Nanobody mutations against a Porphyromonas Rieske domain protein

The nanobody covered a surface made mostly of loops, where leucines and prolines lay among serines and acidic side chains. This surface belonged to the target, a Rieske domain-containing protein from Porphyromonas sp. COT-239 OH1446, possibly represented here by a single domain. All structures and binding effects came from computation, and none was measured.

Target sequence: MPVHYELHLADPRFRPLSTPGGVVLITQAETSIDALGLGGLIVVRSPLEADRFFAYDLACPLERSREHRLHLDELEAVCETCHSHFDLLSGHGAPLSGPAESPLGRYRALYDRDRGVVSIRP

Starting nanobody (VHH): QVQLVESGGGLVQAGGSLRLSCTASGRTNSIFLSAWFRQAPGKERDRVSAIFVRAGGPWYHDSVKGRFTISRDNAKNTVYLQMNSLKPEDTAVYYCAALGLVPNSGGKLTWYWGQGTQVTVSS

Residues were numbered sequentially along each chain, without an antibody numbering scheme. Every mutation was in the nanobody, and each mutant was compared with its parent, the best design up to that point.

Mutant 1. L33Y/A55L was predicted to weaken binding greatly, and the parent was kept. In the parent, Leu33 of CDR1 rested against target Leu48, and Ala55 of CDR2 against target Asp87. The mutant could not be placed reliably on the target, so its contacts were unknown. Either larger side chain might have crowded the interface.

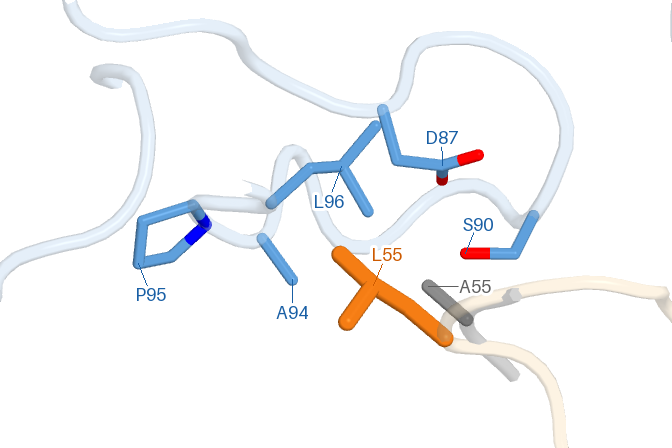
A55L, with the mutant laid onto the parent's pose near target Asp87, Ser90 and Leu96, showing the old side chain in gray, the new one in orange and target residues in blue. Throughout, dashed lines are the polar contacts of just the one model drawn; a bond that most other predictions lack is treated as absent in the text.

Mutant 2. With A50V alone, predicted affinity was far lower, and the mutation was discarded. Ala50 of CDR2 had only grazed target Leu48, and the valine mutant yielded no trustworthy complex. The position probably lacked room for a branched side chain, even a hydrophobic one beside a leucine.

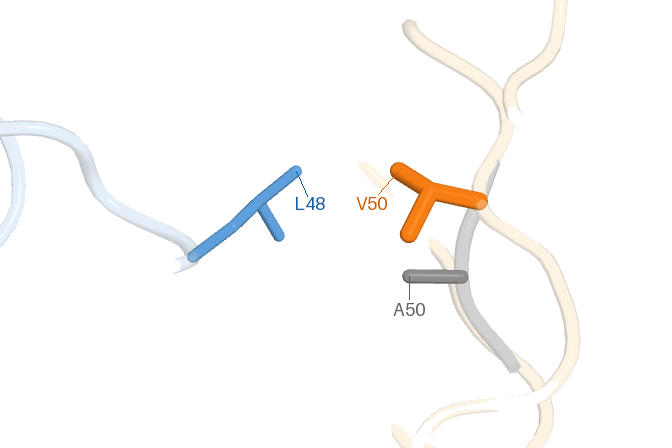
A50V beside target Leu48.

Mutant 3. L33V raised predicted affinity, and this mutant became the parent. Leu33 had lain against target Leu48, whereas the shorter valine scarcely reached it, and nanobody Trp59 also lost its contact with Leu48. These losses did not explain the gain, although relief of crowding was one possibility.

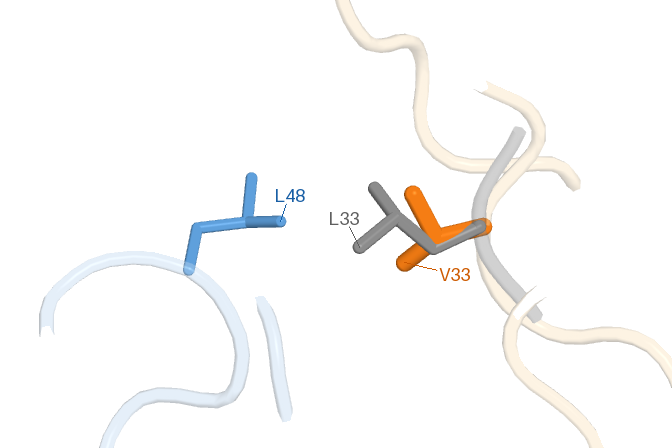
L33V beside target Leu48.

Mutant 4. Predicted affinity was much lower for R54Y/L101I, which was rejected. Arg54 of CDR2 had formed a salt bridge with target Glu76 and leaned on target Leu96. Tyrosine preserved only the Leu96 contact, and nanobody Ala55 lost touch with target Asp87. In CDR3, Ile101 met target Glu74 as leucine had. Losing a positive charge on this acidic surface was the likeliest cause, though the isoleucine could have contributed.

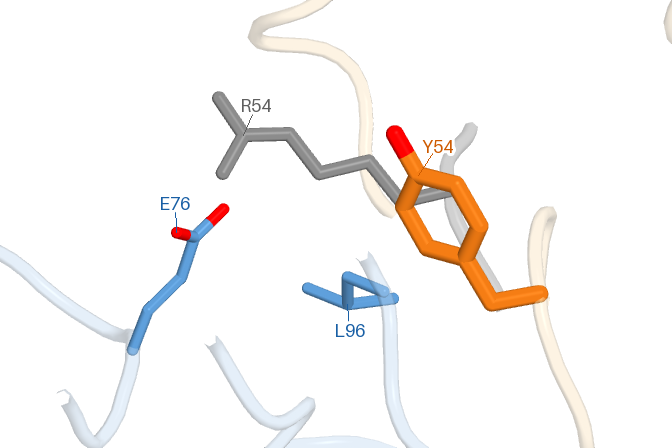
R54Y with target Glu76 and Leu96.

Mutant 5. A55V/L99F was predicted to weaken binding sharply and was not retained. Val55 kept the alanine's contact with target Asp87 and reached target Leu96 too. In CDR3, Leu99 had touched target Pro47, and phenylalanine extended to Pro20 and Gly21 as well. A wider footprint was thus no guarantee of a better fit, and the contacts alone did not account for the loss.

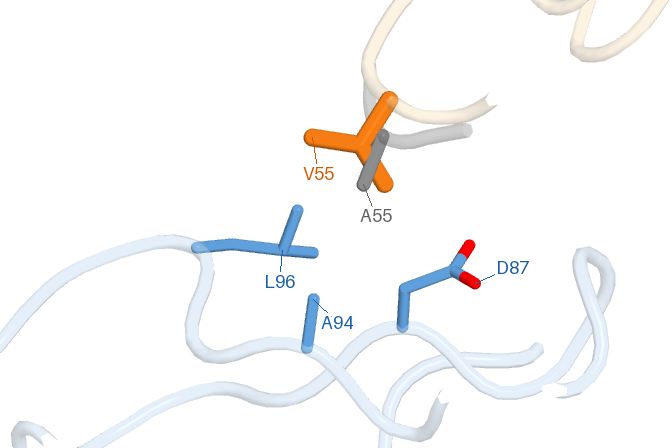
A55V among target Asp87, Ala94 and Leu96.

Mutant 6. G56P left predicted affinity about the same, so the parent stood. Gly56 of CDR2 had brushed target Ser90. Proline settled against target His92, while neighbouring Ala55 lost its contact with target Asp87. The loop appeared to tolerate the rigid residue, perhaps trading one contact for another.

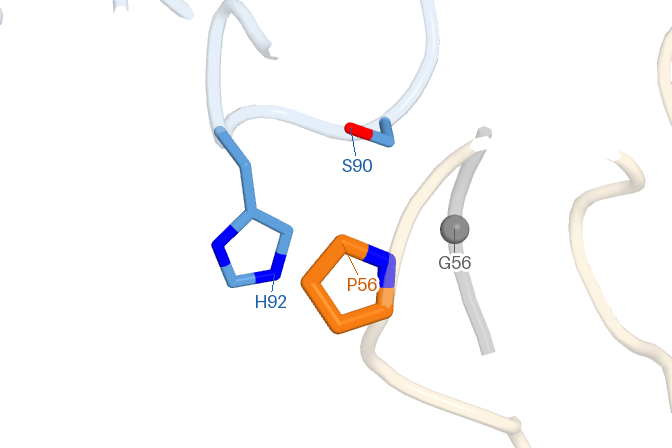
G56P near target Ser90 and His92.

Mutant 7. F32Y/F52Y was predicted to strengthen binding, and both mutations were carried forward. In CDR1, Tyr32 lay against target Leu75 and Leu89, just as phenylalanine had. In CDR2, Tyr52 retained the ring's contacts with target Pro47, Leu48, Leu89 and Ser90 and added a hydrogen bond to the Leu89 backbone. Tyrosine can supply such a bond without giving up aromatic packing, a plausible source of the gain, although the two mutations were not tested singly.

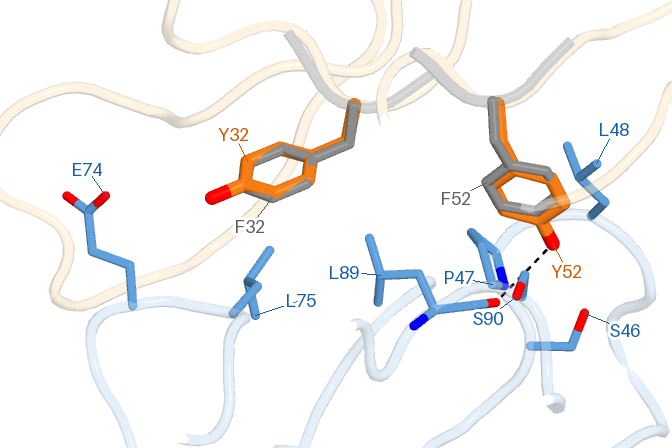
F52Y and F32Y with target Pro47, Leu48, Leu75, Leu89 and Ser90.

Mutant 8. For L101S/L109F, predicted affinity fell steeply, and the parent remained. Both CDR3 leucines had contacted target Leu75. Ser101 instead met target Glu74 and hydrogen-bonded to it, while Phe109 touched both residues. Elsewhere in the nanobody, Tyr32 gained a hydrogen bond to Glu74 and Trp59 regained target Leu48, but Tyr52 lost target Pro47. Hydrogen bonds to an exposed glutamate compete with water, and may have been poor compensation for disturbed hydrophobic packing.

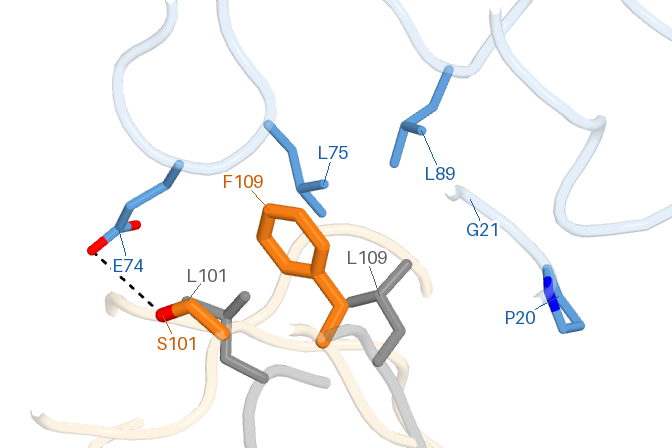
L109F and L101S near target Gly21, Glu74, Leu75 and Leu89.

Mutant 9. Predicted affinity was higher with G57V/G107T, which became the new parent. Gly57 of CDR2 had made no consistent contact, but valine rested on target Ser90 and His92. Gly107 of CDR3 had only skimmed target Leu75, whereas threonine fitted against both Glu74 and Leu75. Nanobody Leu101 shifted from Leu75 to Glu74, and Val33 replaced Ala50 against target Leu48. Small branched side chains seemed to fill space that the glycines had left empty, though the share of each was unknown.

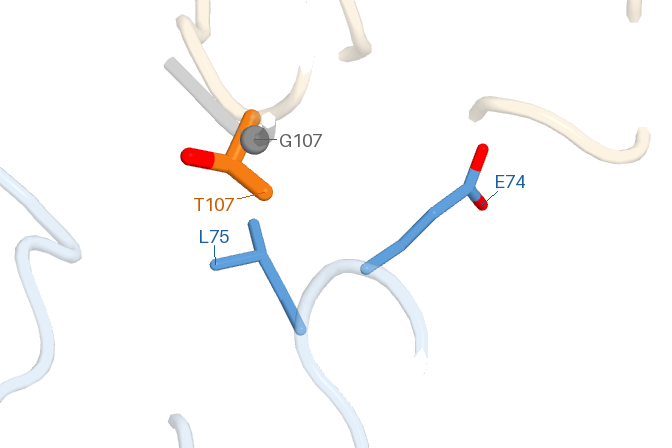
G107T beside target Glu74 and Leu75.

Mutant 10. G106S made no appreciable difference to predicted affinity and was not adopted. Gly106 of CDR3 had lacked a stable contact. Serine came just within reach of target Glu74 and Leu75, while nanobody Thr107 lost its contacts with both, apparently at little net cost.

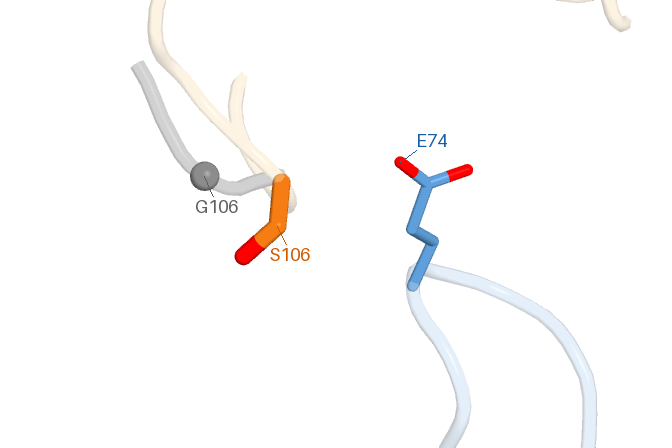
G106S near target Glu74.

Mutant 11. V57H/L101Y was predicted to weaken binding severely and was set aside. His57 touched target Ser90 and His92 as valine had, and Tyr101 added target Leu75 to the leucine's contact with Glu74. Nanobody Tyr32 gained a hydrogen bond to Glu74, but Thr107 lost that residue and Tyr52 lost target Pro47. One or both of the bulkier rings may have displaced neighbouring side chains.

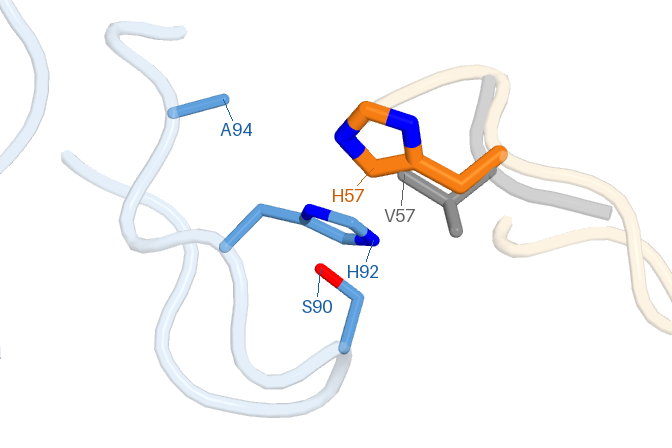
V57H with target Ser90, His92 and Ala94.

Mutant 12. Predicted affinity was essentially unchanged by V102T/N104G, and the parent was kept. Neither CDR3 position engaged the target consistently before or after mutation, which probably explained the tolerance.

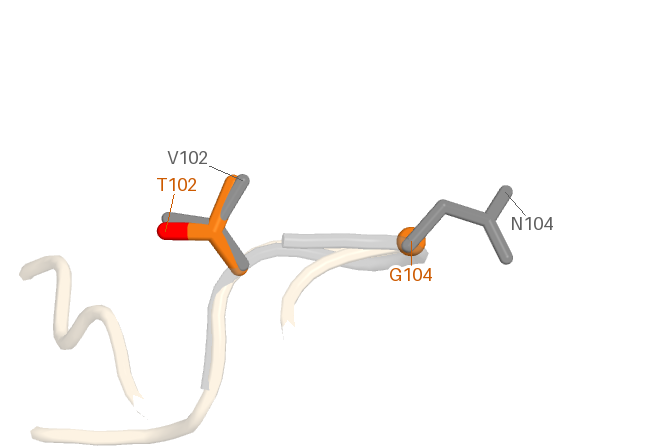
V102T and N104G, with no target residue close enough to be drawn.

Mutant 13. V57L/L101H gave a far lower predicted affinity and was dropped. Leu57 kept target His92 but lost Ser90, and His101 made only glancing contact with target Glu74, against which leucine had rested. Nanobody Val33, Tyr52 and Thr107 lost target Leu48, Pro47 and Glu74, respectively, while Ala50 gained Leu48 and Leu99 gained Pro47. The spread of these changes suggested that one or both mutations had shifted the whole fit.

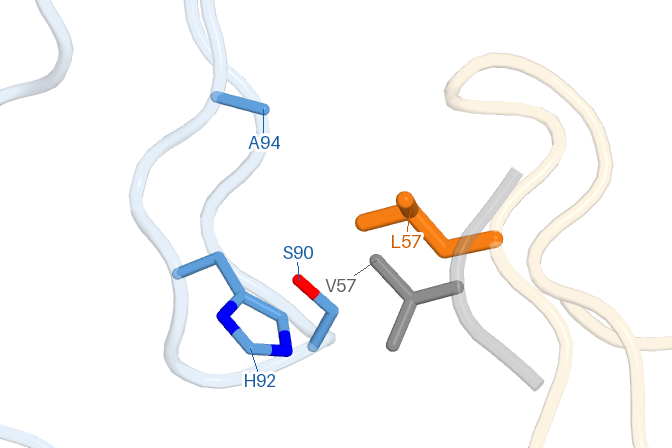
V57L with target Ser90, His92 and Ala94.

Mutant 14. Y32F/A55V had little effect on predicted affinity, leaving the parent in place. Phe32 still covered target Leu75 and Leu89, and Val55 still met target Asp87. Nanobody Leu101 gained Leu75, while Arg54, Val57 and Thr107 lost target Leu96, Ser90 and Glu74, respectively. Unless the two mutations offset each other, the hydroxyl at 32 was dispensable and valine at 55 tolerable. That pointed tentatively to F52Y for the gain in mutant 7 and to L99F for the loss in mutant 5.

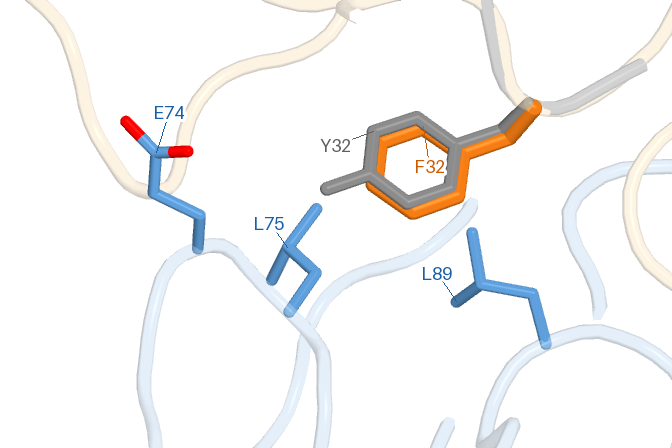
Y32F near target Glu74, Leu75 and Leu89.

Mutant 15. Y32N/Y52F lowered predicted affinity and was not kept. Asn32 held on to target Leu89 but lost Leu75, and Phe52 preserved the ring contacts without the hydrogen bond to the Leu89 backbone. Nanobody Val33 lost target Leu48, and Leu101 moved from target Glu74 to Leu75. Removal of the ring at 32, the hydroxyl at 52, or both could have explained the decline.

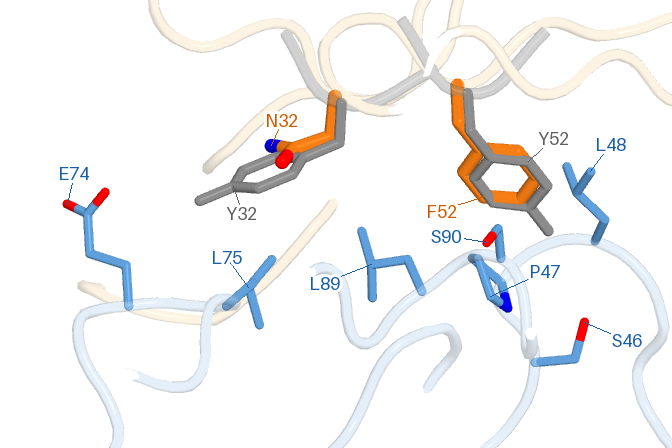
Y52F and Y32N with target Pro47, Leu48, Leu75, Leu89 and Ser90.

The best design overall was mutant 9, which carried F32Y/L33V/F52Y/G57V/G107T. Its predicted affinity was far higher than that of the starting nanobody, and its interface was modelled with confidence.

Final nanobody: QVQLVESGGGLVQAGGSLRLSCTASGRTNSIYVSAWFRQAPGKERDRVSAIYVRAGVPWYHDSVKGRFTISRDNAKNTVYLQMNSLKPEDTAVYYCAALGLVPNSGTKLTWYWGQGTQVTVSS

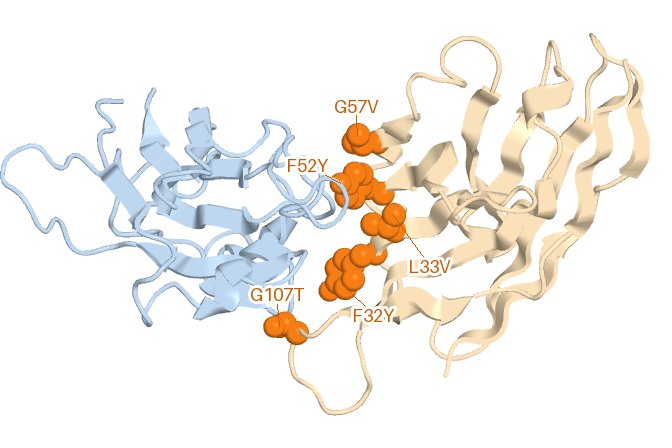
The whole final complex, with the target in pale blue, the nanobody in pale orange and side chains that differ from the start as orange spheres.

The predictions favored close-fitting cover for the target's exposed leucines. Target Leu48 was surrounded by nanobody Val33, Tyr52, Trp59, Trp111 and framework Arg47, which also hydrogen-bonded to its backbone. Target Leu75 and Leu89 suited an aromatic ring at 32, with Leu109 also against Leu75, and the Leu89 backbone offered a hydrogen bond to Tyr52. Around this core, the preferred design had Arg54 paired with target Glu76, alanine at 55 beside target Asp87, valine at 57 against target Ser90 and His92, and threonine at 107 against target Glu74 and Leu75.

The clearest thing to avoid was extra bulk near target Leu48, where the predictions preferred alanine to valine at 50 and valine to leucine at 33. Leucines at 99, 101 and 109 also appeared best left alone, as did Arg54 and Val57, although each was replaced only alongside another mutation.